The target is a putative RNA-binding protein of the YhbY family from Erysipelothrix.

Target sequence: MLSKDQKKELKRISHEEKTTVFIGKNGLTETVYETFETSMLAHNLVKVSIQKNSDVTILEAVEAFEDRFSCDLVSKIGRVAVFYRFSKNGRIKV

Starting minibinder sequence: HKMSKSELVKALAKEYIALADDPEDAKQLKEVFENLMELFEGLPEEEREELYDRAIKILEKAIEELKAAKSQ

A model of the two together, with the target as the first chain:
Amino acid sequence: MLSKDQKKELKRISHEEKTTVFIGKNGLTETVYETFETSMLAHNLVKVSIQKNSDVTILEAVEAFEDRFSCDLVSKIGRVAVFYRFSKNGRIKV
Amino acid sequence: HKMSKSELVKALAKEYIALADDPEDAKQLKEVFENLMELFEGLPEEEREELYDRAIKILEKAIEELKAAKSQ
């Protein structure tokens, strides 16, 4: 569970992070889910973008990822959401 | 001469991107893949190799499914 100060720091760091997951025309597919987990394993602060051609809402994506991957929402602005997952060996510590 | 796992992932990603039917999706896939590969390169070798194995399986399945859908 992220504190208010932890979330603020993660939001600041996330501005420099590049998008590694996108949700396009086909929506929340198994490929999207597996790519998200792979990205989270590589770097425990993940930025996801939803394409304009997608019928998936940002709220649907947030719910799906938080439920499936035990991660915490850091920010959601427009079509971009950022997620954090604590890991003992994770590169981002707050 | 054997292809490294990173070379195989790059080749599979290029094939997957070529199957995209929306040019904007293809552009986004290329950018996302490049960003993900940068993350992999920053990791210790053993962890990096495991993530390449994971990416290979994901891409092979995704490519196979897209090719099958296009053939129908």

All structures and shifts in binding described here are computed predictions, not measurements.

The first candidate puts threonine in place of Leu39, in the binder's second helix, and ranks lower than the starting design, which remains the template for further changes. Leucine rests against target His43, while threonine touches both His43 and Ala42. The added contact does not explain the result, though a short, polar side chain may suit this spot less well.

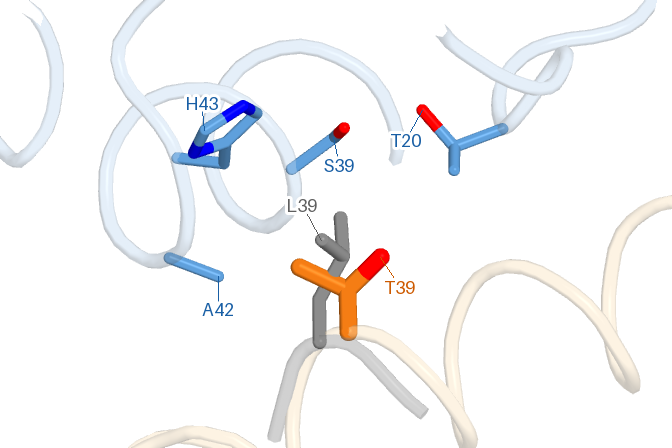
Threonine (new, orange) in place of Leu39 (old, gray), with target Thr20, Ser39, Ala42 and His43 in blue. Throughout, dashed lines are the polar contacts of just the one model drawn; a bond that most other predictions lack is treated as absent in the text.

Glutamate in place of Asn35, together with histidine in place of Ile58, is computed to be strongly unfavorable. In the template, Asn35 in the second helix hydrogen-bonds to the backbone of target Thr19, and Ile58 in the third lies against target Glu34. The candidate cannot be placed reliably on the target, so its contacts are unknown and neither change can be singled out.

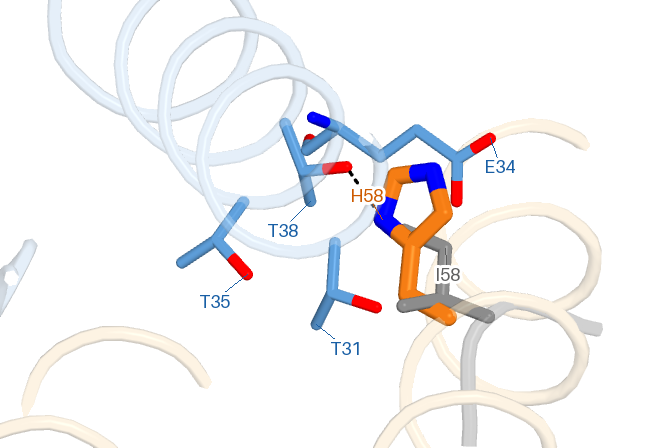
Histidine in place of Ile58, with target Thr31, Glu34, Thr35 and Thr38.

With arginine in place of Lys61, in the third helix, the design ranks about level with the template. Lysine has no lasting contact with the target, whereas arginine forms a salt bridge with target Glu34. Exposed charge pairs often yield little because water already stabilizes both partners, which may apply here. Lys61 stays.

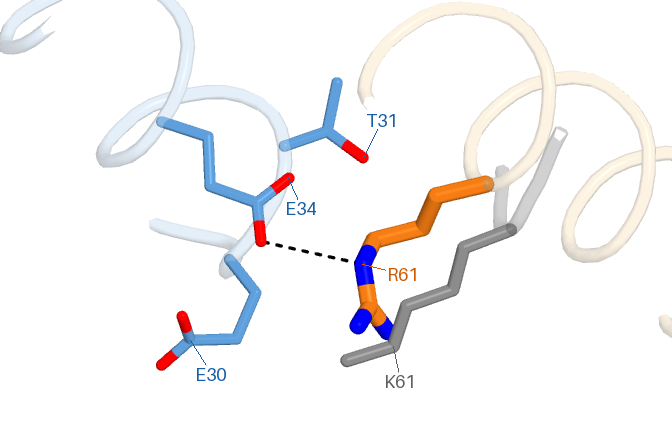
Arginine in place of Lys61, with target Glu30, Thr31 and Glu34.

Serine in place of Asn35 and tyrosine in place of Arg54 make a much poorer predicted binder. The template's Arg54 extends from the third helix along target Glu37, Thr38 and Leu41, hydrogen-bonding to Thr38. Both changes thus replace hydrogen-bonding residues, which may matter, but no dependable bound arrangement emerges to show what the new side chains do.

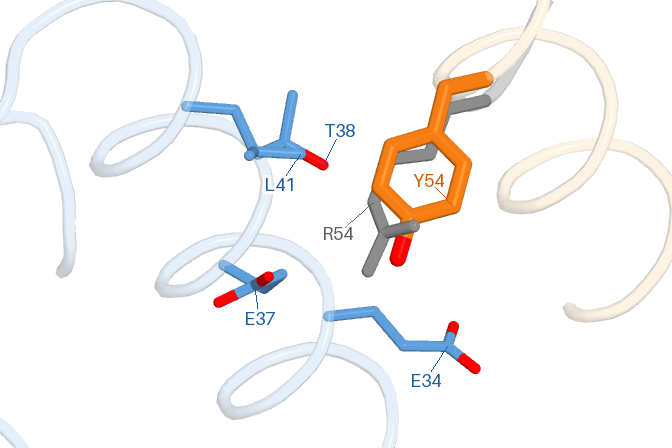
Tyrosine in place of Arg54, with target Glu34, Glu37, Thr38 and Leu41.

Tryptophan in place of Leu43, in the loop after the second helix, ranks lower than the template. Leucine touches target Ala42 and Arg91. Tryptophan stays against Ala42 and hydrogen-bonds to its backbone but leaves Arg91, and binder Val32 loses contact with target Phe22. The large ring may disturb how the helix sits.

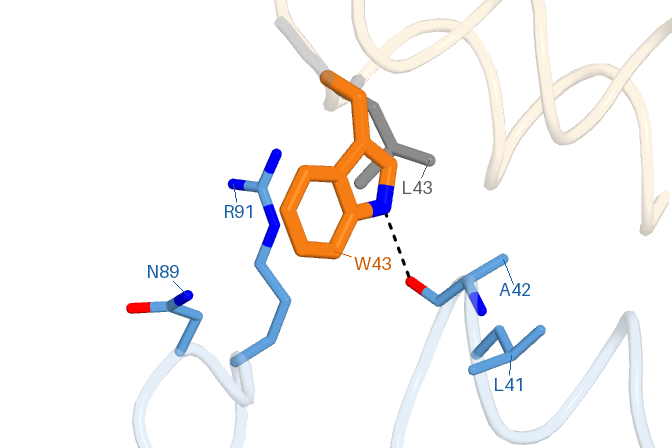
Tryptophan in place of Leu43, with target Leu41, Ala42, Asn89 and Arg91.

A candidate combining glutamate in place of Asn35 with methionine in place of Leu36 ranks far lower. Glutamate touches target Lys18 and Thr20, but its side chain cannot donate a hydrogen bond, and the link to the Thr19 backbone disappears. Methionine keeps target Thr20 and trades Ser39 for Thr38. Binder Glu38 also loses its salt bridge to target Lys18. These polar losses are a plausible cause, although either change could be responsible.

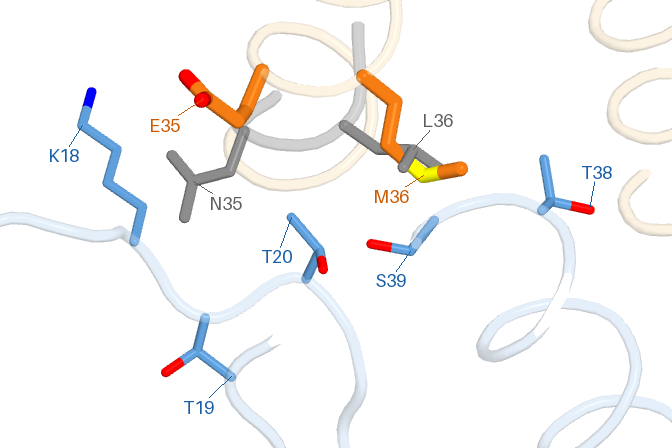
Methionine in place of Leu36 and glutamate in place of Asn35, with target Lys18, Thr19, Thr20, Thr38 and Ser39.

Tryptophan in place of Phe40, in the second helix, is computed to be highly unfavorable. Phenylalanine lies against both Thr38 and Ala42 on a target helix, whereas tryptophan keeps only Thr38. So large a penalty from a lone change suggests a snug site that accommodates one ring better than a fused pair.

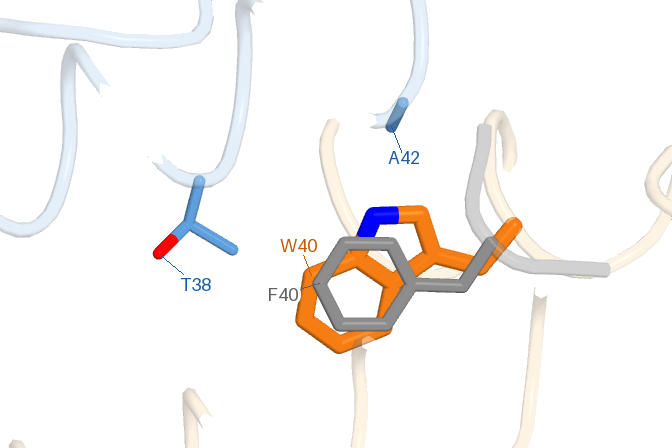
Tryptophan in place of Phe40, with target Thr38 and Ala42.

Proline in place of Gly42, in the loop between the second and third helices, gives a better predicted binder and becomes the template. Glycine's backbone hydrogen-bonds to target Arg91, which proline only grazes. Farther away, binder Asp25 gains contact with target Phe22. The local contacts do not account for the gain; one possibility is that proline stiffens the loop in a shape suited to the target.

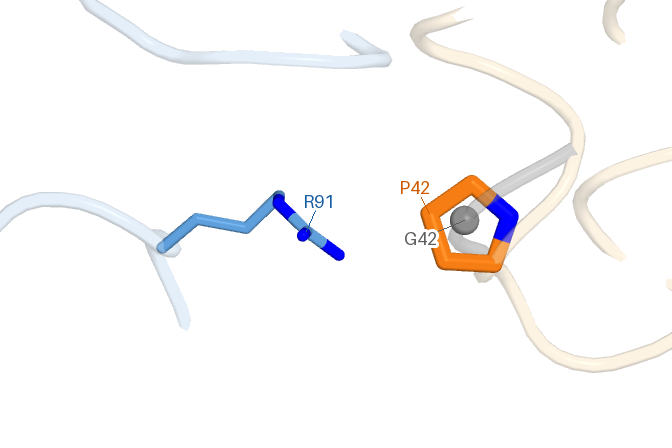
Proline in place of Gly42, with target Arg91.

Methionine in place of Leu39 ranks lower than this new template. It preserves leucine's contact with target His43 and also reaches target Thr20. As with threonine earlier, touching more of the target brings no benefit. Leucine may offer a balance that both lack, being more hydrophobic than threonine and less flexible than methionine.

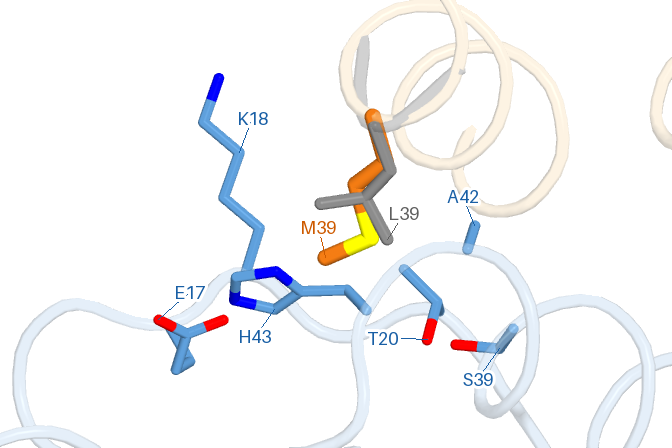
Methionine in place of Leu39, with target residues including Thr20, Ser39, Ala42 and His43.

Serine in place of Asn35, this time alone, is computed to be unfavorable. Serine still touches target Lys18 but makes no hydrogen bond to the Thr19 backbone, and binder Asp25 and Val32 also lose some target contacts. Taken with the glutamate candidates, this suggests that the position needs both the reach and the amide group of asparagine.

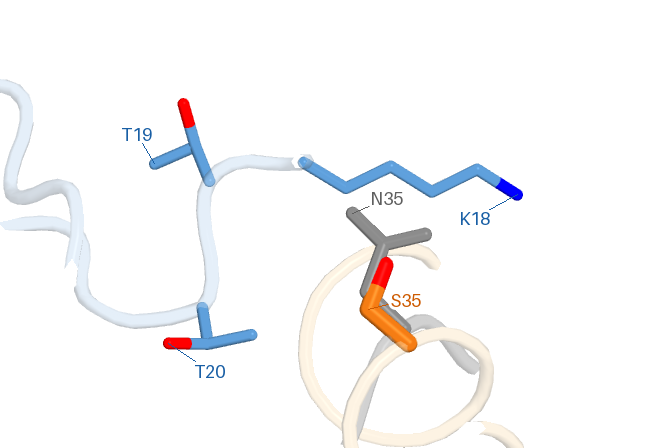
Serine in place of Asn35, with target Lys18, Thr19 and Thr20.

Alanine in place of Val32, midway along the second helix, leaves predicted binding essentially unchanged. Valine spans target Thr20, Val21 and Phe22, while alanine reaches only Phe22. Binder Asp25 loses hydrogen bonds too, but binder Glu31 comes against Phe22, perhaps compensating. The template keeps valine.

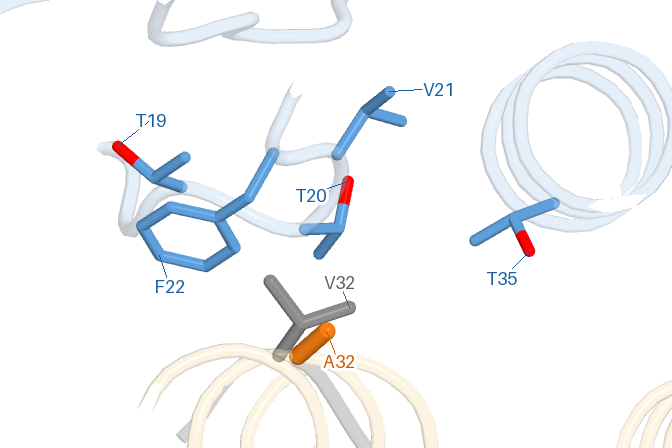
Alanine in place of Val32, with target Thr19, Thr20, Val21, Phe22 and Thr35.

One helical turn earlier, alanine in place of Leu29 makes a poorer predicted binder. Leucine lies against the ring of target Phe22, and alanine has no consistent target contact. Binder Asp22 also loses its hydrogen bond to target Asn53, and binder Asp25 its bond to the target's Lys25 backbone. Leucine may both cover the ring and steady these polar neighbors.

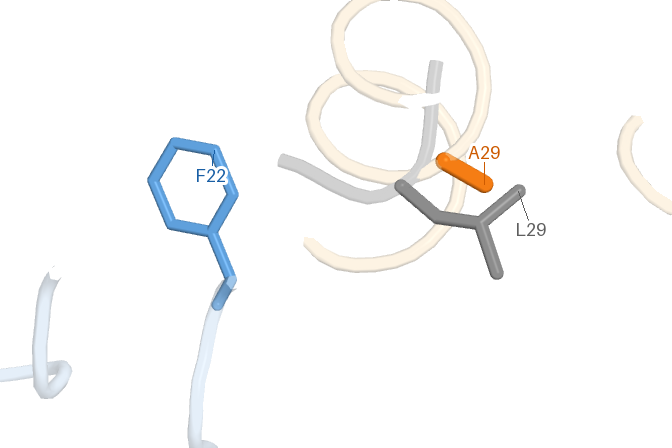
Alanine in place of Leu29, with target Phe22.

Tryptophan in place of both Asp25 and Pro42 ranks lower than the template. Near the start of the second helix, aspartate hydrogen-bonds to target Asn53 and the Lys25 backbone. Tryptophan gives up those bonds and spreads over target Phe22, Ile23, Gly24 and Gln51, while the loop tryptophan, like proline, only brushes target Arg91. The cost could come from the lost bonds, the lost proline or both.

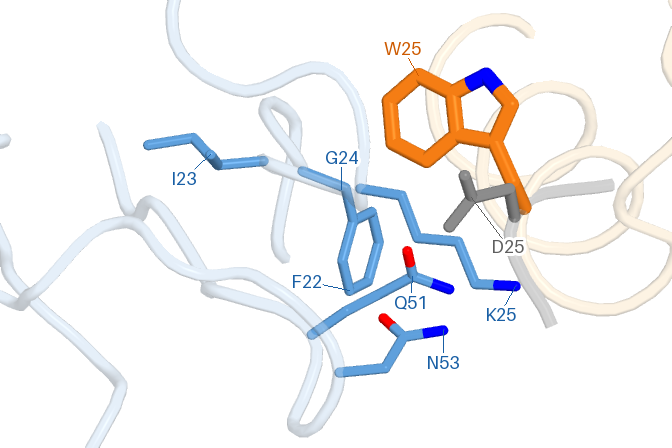
Tryptophan in place of Asp25, with target Phe22, Ile23, Gly24, Lys25, Gln51 and Asn53.

Lysine in place of both Glu38 and Arg54 is computed to be unfavorable. The charge reversal in the second helix removes the salt bridge to target Lys18 and leaves the new side chain without a stable partner. In the third helix, lysine keeps arginine's contact with target Leu41 but not Thr38. Either loss could contribute.

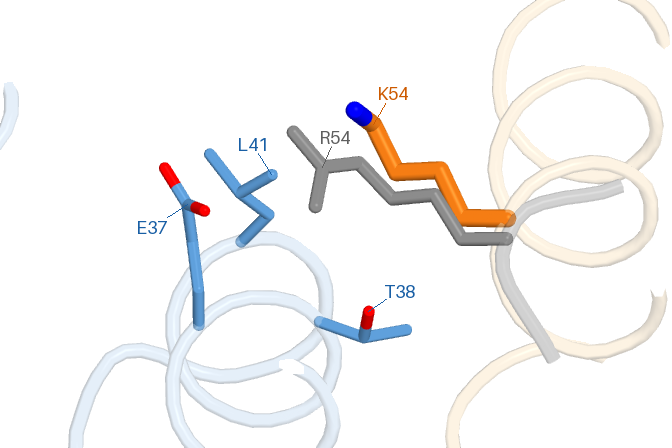
Lysine in place of Arg54, with target Glu37, Thr38 and Leu41.

Threonine in place of Ala20, with alanine in place of Gln28, ranks higher, and both changes join Pro42 in the template. Binder position 20, in a loop, has no persistent target contact before or after. In the second helix, alanine keeps glutamine's contact with target Phe22 but releases target Gln51, which now hydrogen-bonds to the backbone of binder Glu24. The smaller side chain may let the helix settle more comfortably, but neither change is tested alone.

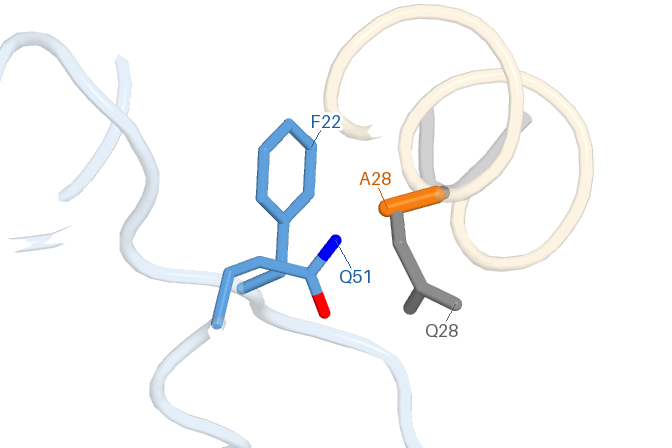
Alanine in place of Gln28, with target Phe22 and Gln51.

Glycine in place of Leu43 and phenylalanine in place of Ile58 yield a poorer predicted binder than the updated template. Phenylalanine extends isoleucine's contact with target Glu34 to Thr31 and Thr35. Glycine gives up leucine's hold on target Ala42 and only skims Arg91. A looser loop may outweigh the added packing, or the ring itself may fit poorly.

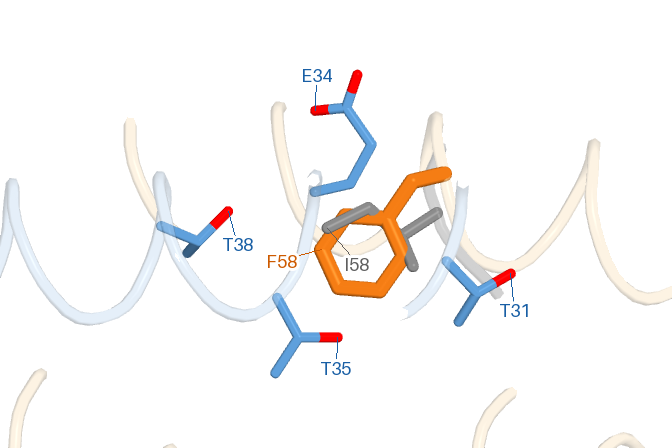
Phenylalanine in place of Ile58, with target Thr31, Glu34, Thr35 and Thr38.

With leucine in place of Glu38 and aspartate in place of Leu51, the candidate ranks far lower. The binder shifts on the target, and the new leucine touches target Lys11 where glutamate had paired with Lys18. In the third helix, Leu51 had covered target Leu41 and Ala42, whereas aspartate finds no regular partner. A lost charge pair and a charge facing a hydrophobic patch are both plausible causes.

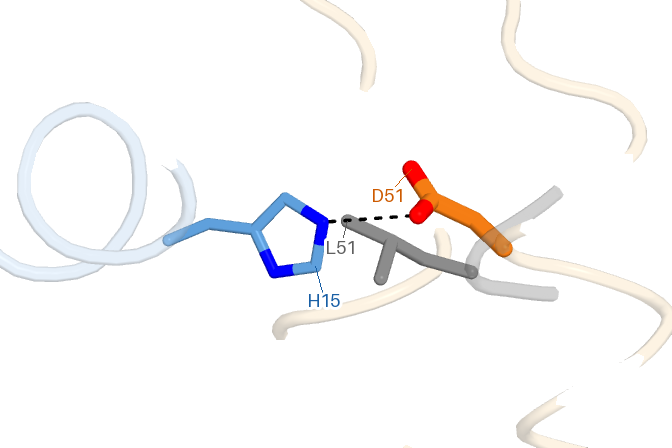
Aspartate in place of Leu51, with target His15 and the old binder overlaid on the new pose.

Tryptophan in place of Tyr16, together with phenylalanine in place of Val32, is computed to be unfavorable. In the first helix, tryptophan makes fuller contact with target Thr31 than tyrosine does. Phenylalanine keeps target Thr20, Val21 and Phe22 but loses Thr19, and the bond from binder Glu24 to target Gln51 disappears. Extra bulk at either position may unsettle the fit.

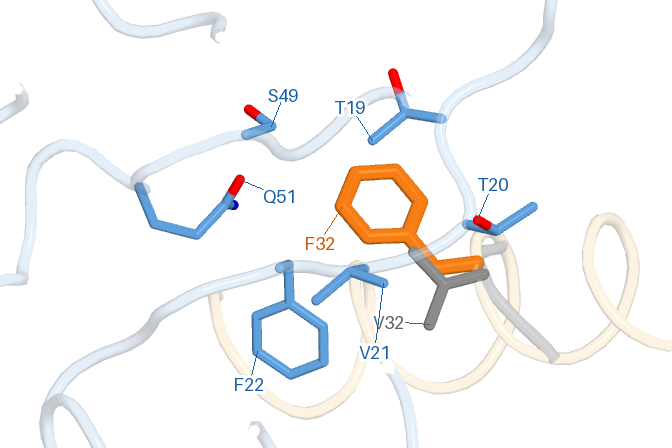
Phenylalanine in place of Val32, with target Thr19, Thr20, Val21, Phe22, Ser49 and Gln51.

The best design overall carries threonine in place of Ala20, alanine in place of Gln28 and proline in place of Gly42. It is a far better predicted binder than the starting design, and its interface is modelled with confidence.

Final sequence: HKMSKSELVKALAKEYIALTDDPEDAKALKEVFENLMELFEPLPEEEREELYDRAIKILEKAIEELKAAKSQ

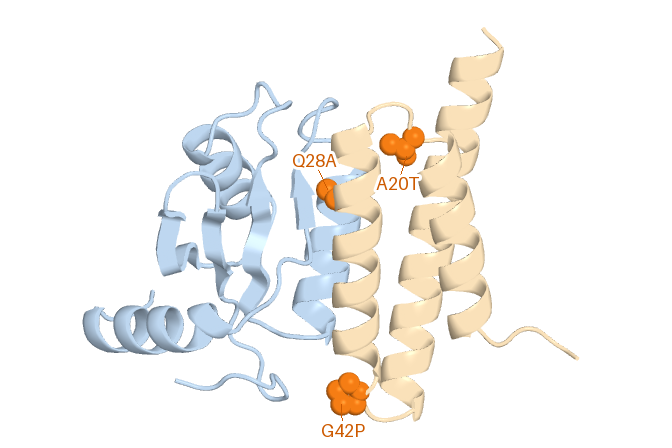
The final complex, with the target pale blue, the binder pale orange and side chains that differ from the start as orange spheres.

Against this target, the predictions favor closely fitted hydrophobic side chains on two patches. Around target Phe22, they favor leucine at binder position 29, valine or alanine at 32, and alanine at 28, at least alongside threonine at 20. Around target Thr38, Leu41, Ala42 and His43, they favor phenylalanine at binder position 40 and leucines at 39, 43 and 51, with proline at 42 in the adjoining loop.

The favored designs also keep specific polar partners: binder Asp22 and Asp25 for the target loops bearing Lys25 and Asn53, binder Asn35 for the target's Thr19 backbone, binder Glu38 for target Lys18, and binder Arg54 for target Thr38. Of these, only Asn35 is tested by a lone change. The predictions argue against tryptophan at binder positions 40 and 43, against shortening Leu29 or Asn35 and, less certainly, against a charge at 51 or losing the acid at 38. Extra contacts alone are a poor guide, since several candidates gain them and still rank lower.